Substitutions in a minibinder against a halobacterial MBL fold metallo-hydrolase

The target was an MBL fold metallo-hydrolase from Halobacteria, possibly a single domain of the full protein.

Target sequence: MNVASVAVPVRTRAPGGTTNAYLLGEAPSILVDPAARTDELDRLVEERSVEHVVVTHTHPDHVGAVDAYAAETGATVWSRYGRSERFREATGRDPDRELLPGATID

The starting design was a minibinder of 67 residues: QRVRFPFAAMSDEELDRFDSLQSELRRAGSEAYNRFEERFFKNVNRLSPEEALEILEDALEKVRRRQ

Predicted complex (target, then binder):
Amino acid sequence: MNVASVAVPVRTRAPGGTTNAYLLGEAPSILVDPAARTDELDRLVEERSVEHVVVTHTHPDHVGAVDAYAAETGATVWSRYGRSERFREATGRDPDRELLPGATID
Amino acid sequence: QRVRFPFAAMSDEELDRFDSLQSELRRAGSEAYNRFEERFFKNVNRLSPEEALEILEDALEKVRRRQ
């Protein structure tokens, strides 16, 4: 499976000032932990036809672009198993799906 | 293509341990954390819960020895 990483700015004063977003696969693909938008991330999201956004970090500084990319792509938004409440606290919305035991994303 | 996250096969205890170790590694240094995270996602379909925890544990041990 092809995996791309993109460094994006983080809203807090974390060391280095960036965090990574990941693209899993190619057309369709999964966008993981989009903390912010960048031109590079925008290009890859379009190029790889993102259909899913997966949030593995529910800290507020890791979820900053989740809603923007989900709205733009129409992607299904997933939280980690057992973390939907933290997802809601960080983003202000419920996830569309949760990664339940045994789940796969196509 | 299908993607399976190890999180979906972890017990509650394994998830809590993963979160704890991940937070500690992030506080210890961004370089070590980014290497772990990249390795984790590059191998996401192949990792068992035990292997995912082992990658984190190994990364933390290396950081602790350097301090």

The site comprised nonpolar strand residues of the target (V3, Y22, L24, I30, V32, V54, L99), a histidine-rich loop (H57, H59, H62), a basic patch (R80, R83, R86) and the segment from P101 to D106. The binder met it with an N-terminal loop and two helices.

All structures and binding effects reported here were computed, and none was measured. Each mutant was made from, and compared with, the best design so far, termed the incumbent. Below, target residues are labelled as such, and all others belong to the binder.

1. The Q1H, R2E, R26K mutant was predicted to bind about as well as the incumbent. In the N-terminal loop, E2 lay against target T104 and replaced the salt bridge to target D106 with a like-charge pairing. Positions 1 and 26 remained peripheral. The result suggested that this salt bridge contributed little, and the substitutions were not kept.

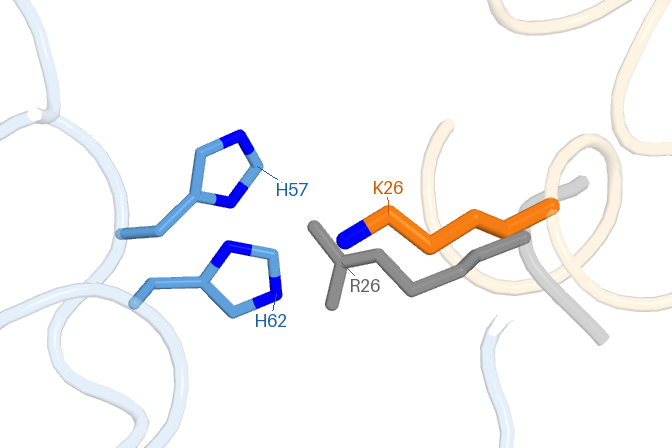
R26K beside target H57 and H62, with the old side chain in gray, the new one in orange and target residues in blue. Each close-up shows one of several predicted models, with close polar atoms joined by dashes; some don't hold up in repeat predictions, and the text doesn't count them.

2. The F7Y, V44I mutant looked like a worse binder than the incumbent in the model. Loop residue Y7 still rested against target T56 and R80, while position 44 in helix 2 stayed marginal. Elsewhere, Y33 and E37 lost contacts with target H57, but they had also done so in mutant 1, so the contacts did not clearly explain the decline.

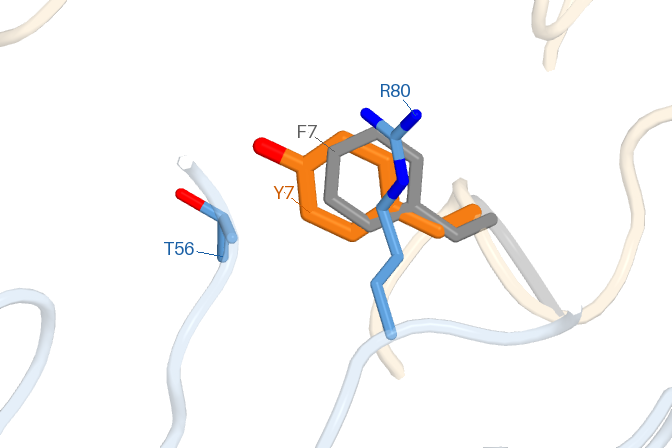
F7Y with target T56 and R80.

3. In the modelled complex, the R4F, F7I mutant was predicted to bind less favorably than the incumbent. R4 had lain against target T104, and F7 against target T56 and R80. The mutant could not be placed reliably, so its contacts were unknown. A branched isoleucine may have been a poor replacement for the flat ring, but R4F could equally have been responsible.

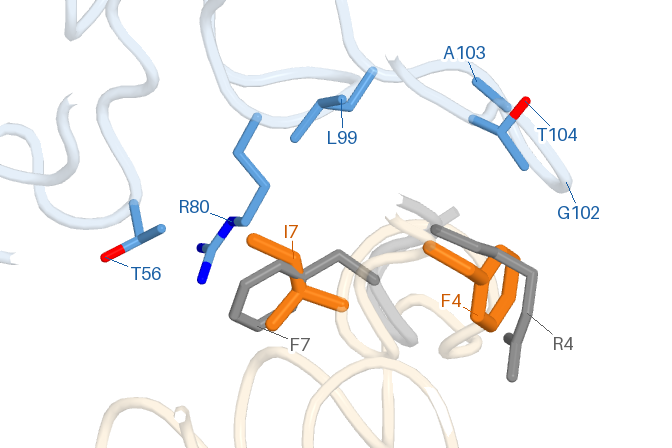
F7I and R4F with target T56, R80, L99 and G102 to T104.

4. For Y33H with K42R, both in helix 2, the predicted binding verdict was favorable. H33 stayed against target H57 without the tyrosine's hydrogen bond. R42 kept the lysine's contact with target V3 and added a hydrogen bond to its backbone, plausibly through the greater reach of the guanidinium group. R26 and E38 also gained hydrogen bonds, to target H59 and S5 respectively. Neither substitution was tested alone, and both were carried into the new incumbent.

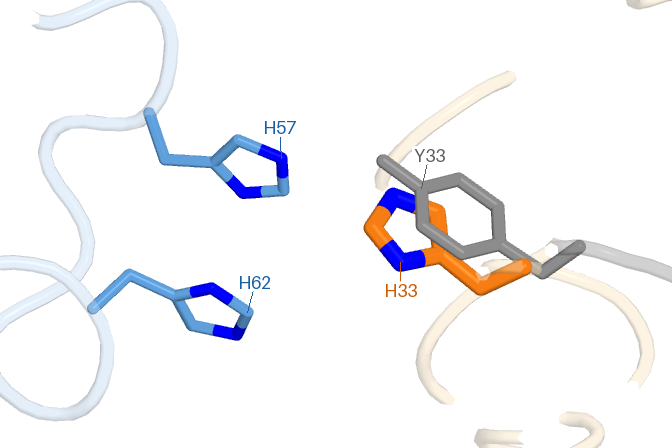
Y33H with target H57 and H62.

5. The outcome for E37Q with F41W, also in helix 2, was poorer predicted binding. Q37 removed a like-charge pairing with target D33 but gave up a hydrogen bond to target H57. W41 remained against target Y22 and V32 and exchanged target T56 for L24. Hydrogen bonds from A8, Q22 and R26 also disappeared, suggesting that the bulkier indole may have shifted the binder.

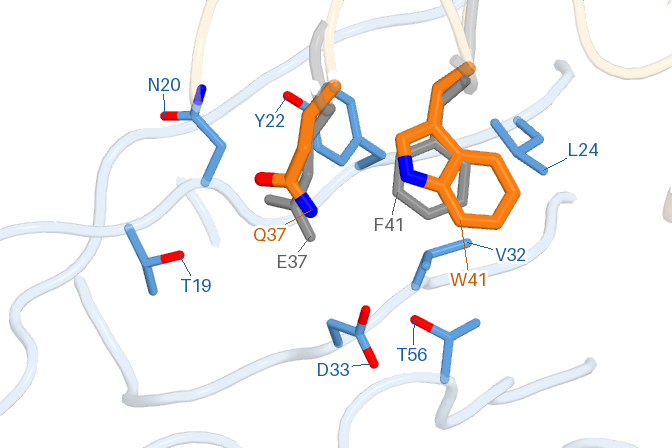
F41W and E37Q with target residues including Y22, L24, V32, D33 and T56.

6. In silico, the affinity of the F7E, R26N, R42L mutant fell far below the incumbent's. E7 stayed by target R80 but left target T56. In helix 1, the shorter N26 only grazed the histidine-rich loop, losing the arginine's hydrogen bonds to target H59 and H62. L42 still touched target V3 but had no side-chain donor for its backbone. The individual costs could not be separated.

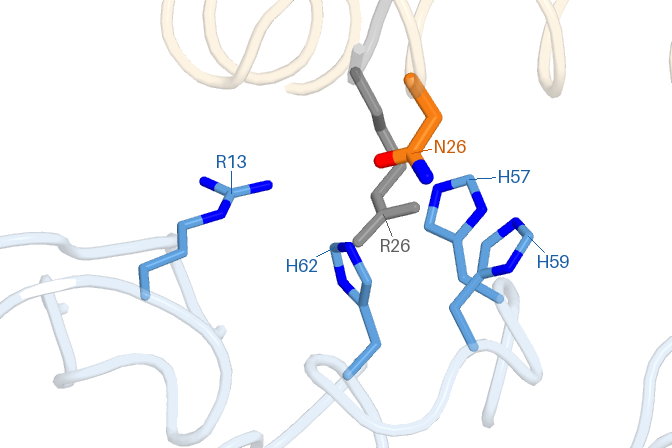
R26N with target R13, H57, H59 and H62.

7. The V3N, F5Y, H33N mutant was predicted to bind far less avidly than the incumbent. N3 retained the valine's contacts with target M1, I30 and I105. Y5 stayed against target L24 and L99 but lost target V54, and N33 detached from target H57. Placing polar groups on a nonpolar surface at positions 3 and 5 probably carried a desolvation cost.

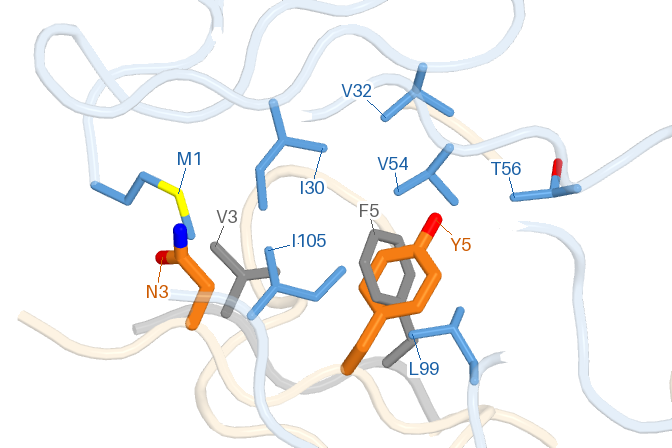
F5Y and V3N with target residues including M1, I30, V54, L99 and I105.

8. The A8M mutant looked like neither a better nor a worse binder in the model. The longer loop side chain exchanged target P101 for L99 and A103, while the backbone hydrogen bond to target G102 persisted. The added bulk apparently brought no net benefit, and A8 was retained.

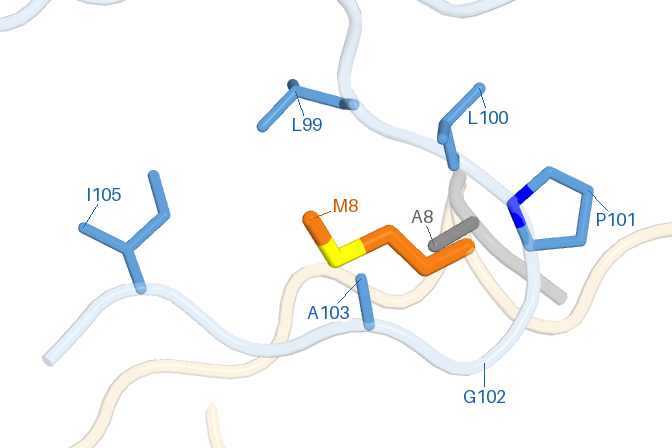
A8M with target L99 to A103 and I105.

9. In the modelled complex, the R2N mutant was expected to bind about as favorably as the incumbent. N2 lost the salt bridge to target D106 and only brushed target T104 to D106. This single substitution supported the inference from mutant 1 that the ion pair was dispensable, perhaps because it was exposed to solvent. The incumbent was unchanged.

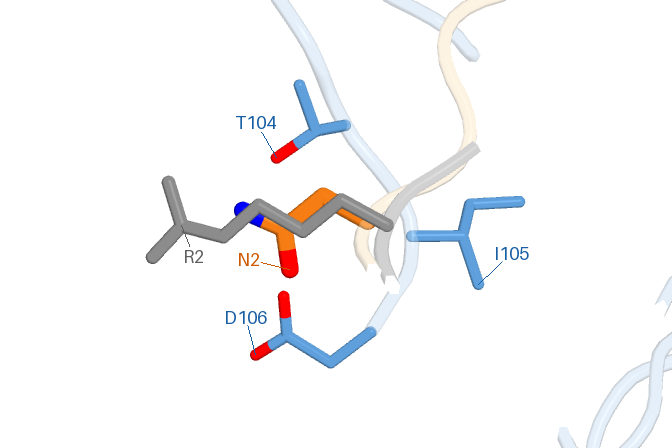
R2N with target T104, I105 and D106.

10. For V3P, G29R and S30T together, the predicted verdict was strongly unfavorable. No dependable binding arrangement emerged. Position 29, in the loop between the helices, and position 30 had made little or no target contact. V3, however, had paired its backbone with target I105. Proline lacks an amide hydrogen and could have disrupted that pairing, making V3P the likeliest cause, although it was not isolated.

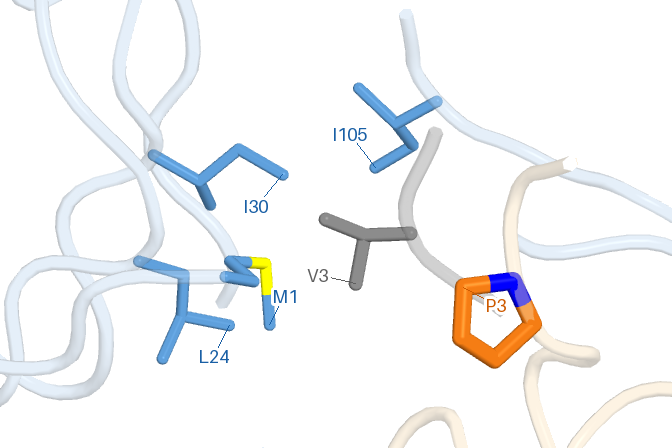
V3P laid onto the earlier design's pose, with target M1, L24, I30 and I105.

11. The outcome for Q1W with V3E was much poorer predicted binding. Again the binder's position was uncertain. Q1 had only skimmed the target, whereas V3 had nestled against target M1 and I30. A carboxylate would be costly to bury there, though a contribution from the tryptophan could not be excluded.

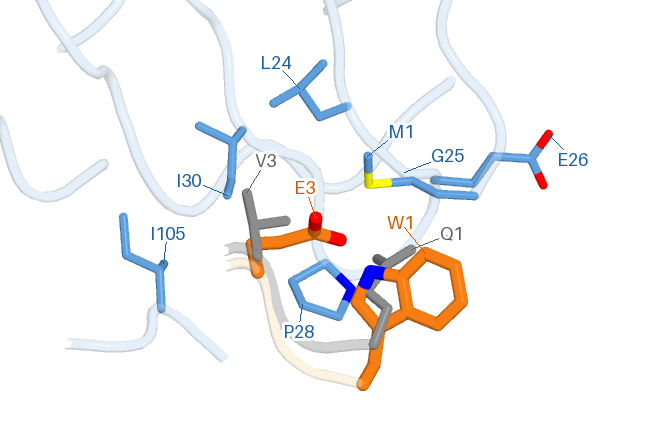
Q1W and V3E with target residues including M1, L24, I30 and I105.

12. In silico, the affinity of the F7Y, D19F mutant declined sharply relative to the incumbent. Y7 lost target R80 and kept only a glancing contact with target T56. In helix 1, F19 lay against target R80 but could not replace the aspartate's salt bridges to target R80 and R83. The bridge from D16 to target R83 also disappeared, leaving the basic patch without its acidic partners.

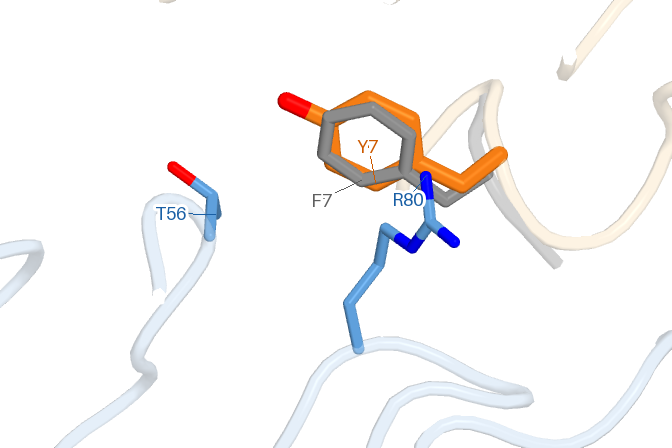
F7Y with target T56 and R80.

13. The mutant carrying D19F alone was predicted to bind less avidly than the incumbent. F19 again traded its salt bridges for contact with target R80, and D16 again lost target R83. This suggested that the patch preferred an acid at position 19. The decline was smaller than in mutant 12, implying that F7Y had carried a cost of its own, consistent with mutant 2.

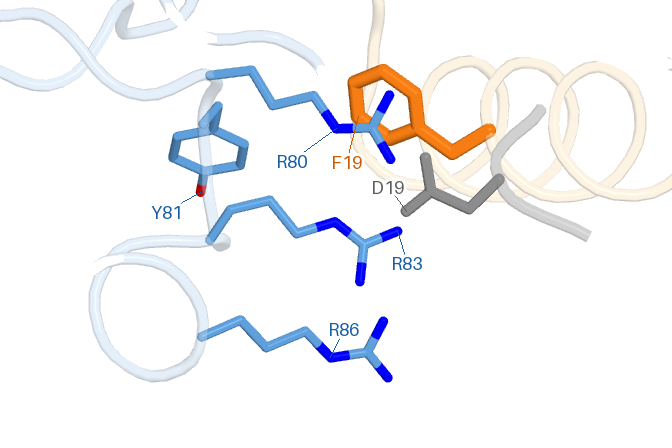
D19F with target R80, Y81, R83 and R86.

14. The S23N, S30A mutant looked comparable to the incumbent in predicted binding. The serines, in helices 1 and 2, had only grazed target H59 and T18 respectively, and neither replacement made a lasting contact. R26 lost its hydrogen bonds to target H59 and H62, which suggested that these were not essential. Neither substitution was kept.

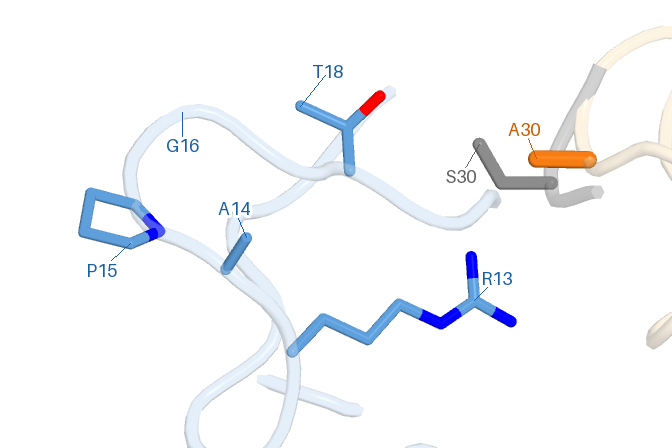
S30A with target R13 to G16 and T18.

15. In the modelled complex, the Q1R, V3A mutant was predicted to bind less favorably than the incumbent. Position 1 remained peripheral. A3 preserved the backbone hydrogen bond to target I105 but no longer reached target M1 and I30. Together with the earlier variants, this suggested that position 3 needed nonpolar bulk as well as backbone pairing.

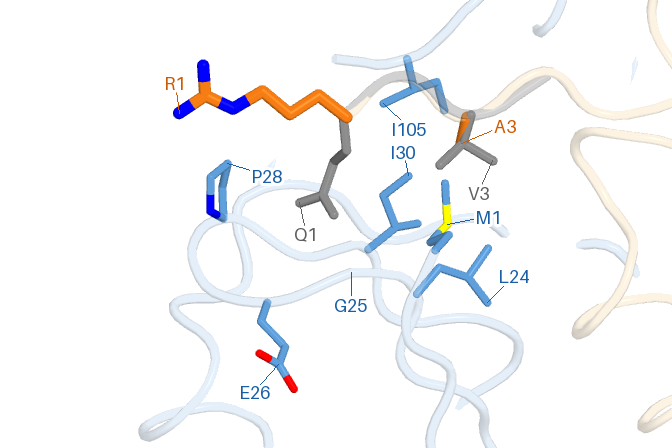
V3A and Q1R with target residues including M1, L24, I30 and I105.

16. For R2P, the predicted binding verdict was favorable. P2 gave up the salt bridge to target D106 and made only light contact with target T104 to D106, so the contacts did not explain the gain. Asparagine had removed the same bridge without benefit. Proline may instead have stiffened the loop in a shape suited to the pairing of V3 with target I105. This mutant became the incumbent.

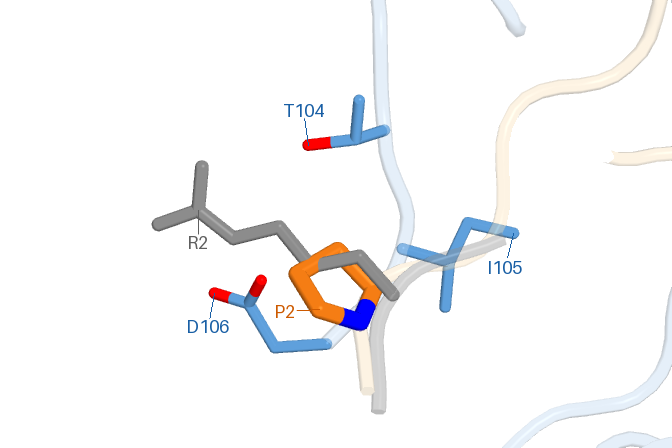
R2P with target T104, I105 and D106.

17. The outcome for L15Y, D19E and E38L together was improved predicted binding. In helix 1, L15 had hardly reached the basic patch, whereas Y15 lay against target R80 and R83 and hydrogen-bonded to the backbone of target T56. E19 kept the negative charge and bridged target R83 and R86 instead of R80 and R83. In helix 2, L38 exchanged hydrogen bonds to target S5 and Y22 for nonpolar contact with target V3. The backbones of F7 and M10 also gained hydrogen bonds to target R80, while A8 lost its bond to target G102. The gain could not be assigned to one substitution, and all three were carried forward.

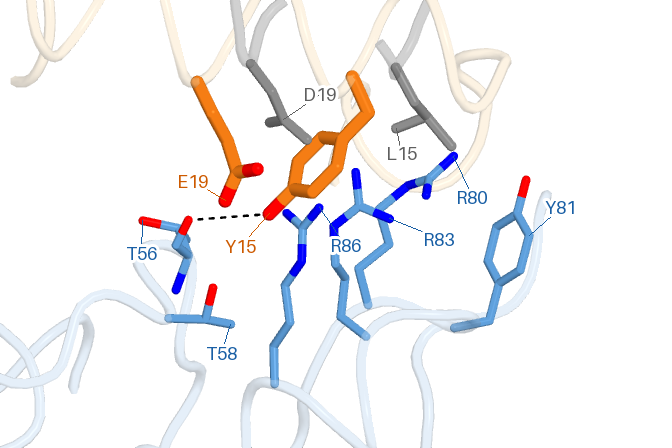
D19E and L15Y with target T56, T58, R80, Y81, R83 and R86.

18. In silico, the affinity of the F41L mutant improved over the incumbent. L41 contacted target V3, Y22, L24 and V32, just as the phenylalanine had. Elsewhere, D12 and D16 gained salt bridges to target R83 and R86 respectively, while F7 and Y15 lost contacts with target T56. The smaller side chain may have let the binder settle more comfortably, consistent with the decline when tryptophan occupied this position in mutant 5. F41L was retained.

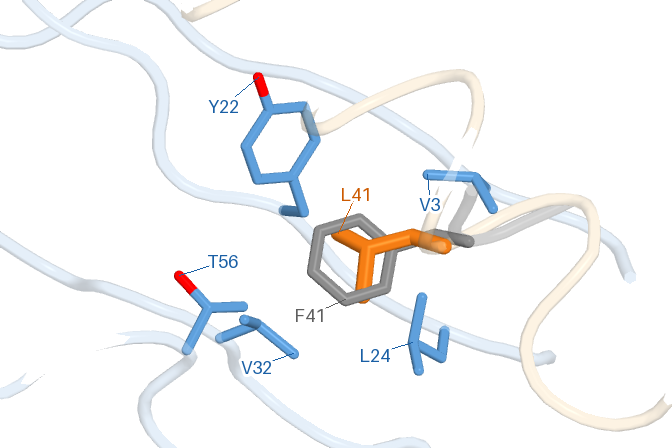
F41L with target V3, Y22, L24, V32 and T56.

19. The Y15V mutant was predicted to bind less avidly than the incumbent. V15 still touched target R80 and R83, and E19 gained a salt bridge to target R83. However, M10 lost a backbone hydrogen bond to target Y81, D12 lost close contact with target R83, and V3 left target M1. An aromatic ring probably suited the flat guanidinium groups better than valine, which also favors helices less. Y15 was retained.

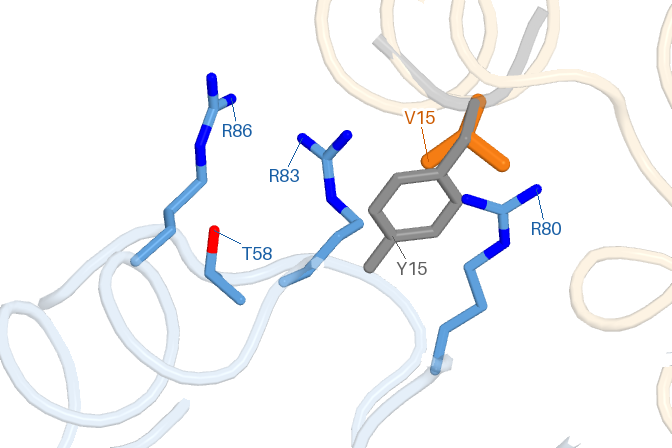
Y15V with target T58, R80, R83 and R86.

The best design overall was mutant 18, which carried R2P, L15Y, D19E, Y33H, E38L, F41L and K42R. It was predicted to bind far better than the starting design, with a confidently modelled interface.

Final sequence: QPVRFPFAAMSDEEYDRFESLQSELRRAGSEAHNRFELRFLRNVNRLSPEEALEILEDALEKVRRRQ

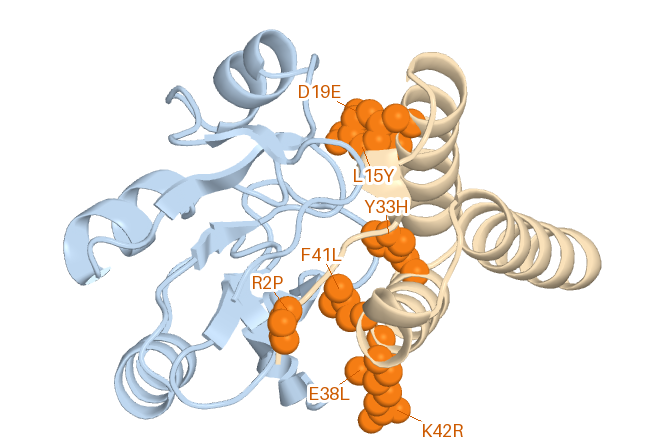
The final complex, with the target in pale blue, the binder in pale orange and side chains that differ from the start as orange spheres.

Overall, the predictions favored an N-terminal loop anchored by nonpolar side chains. V3 lay against target M1 and I30 and paired its backbone with target I105, F5 contacted target L24, V54 and I105, and F7 contacted target R80 and L99. Proline was favored at position 2, where positive charge appeared unnecessary.

At the basic patch, the predictions favored tyrosine at position 15 among the acids D12, D16 and E19, which together bridged target R80, R83 and R86. Q22 and R26 met the histidine-rich loop. In helix 2, leucine was preferred to phenylalanine at position 41, against target V3, Y22, L24 and V32. L38 and R42 flanked it, although each had been introduced with other substitutions.

The predictions argued against valine at position 15, phenylalanine at position 19 and tyrosine at position 7. On evidence from combined substitutions only, they also disfavored other replacements of F7, tyrosine at position 5, tryptophan at position 41, and polar, charged, very small or proline residues at position 3.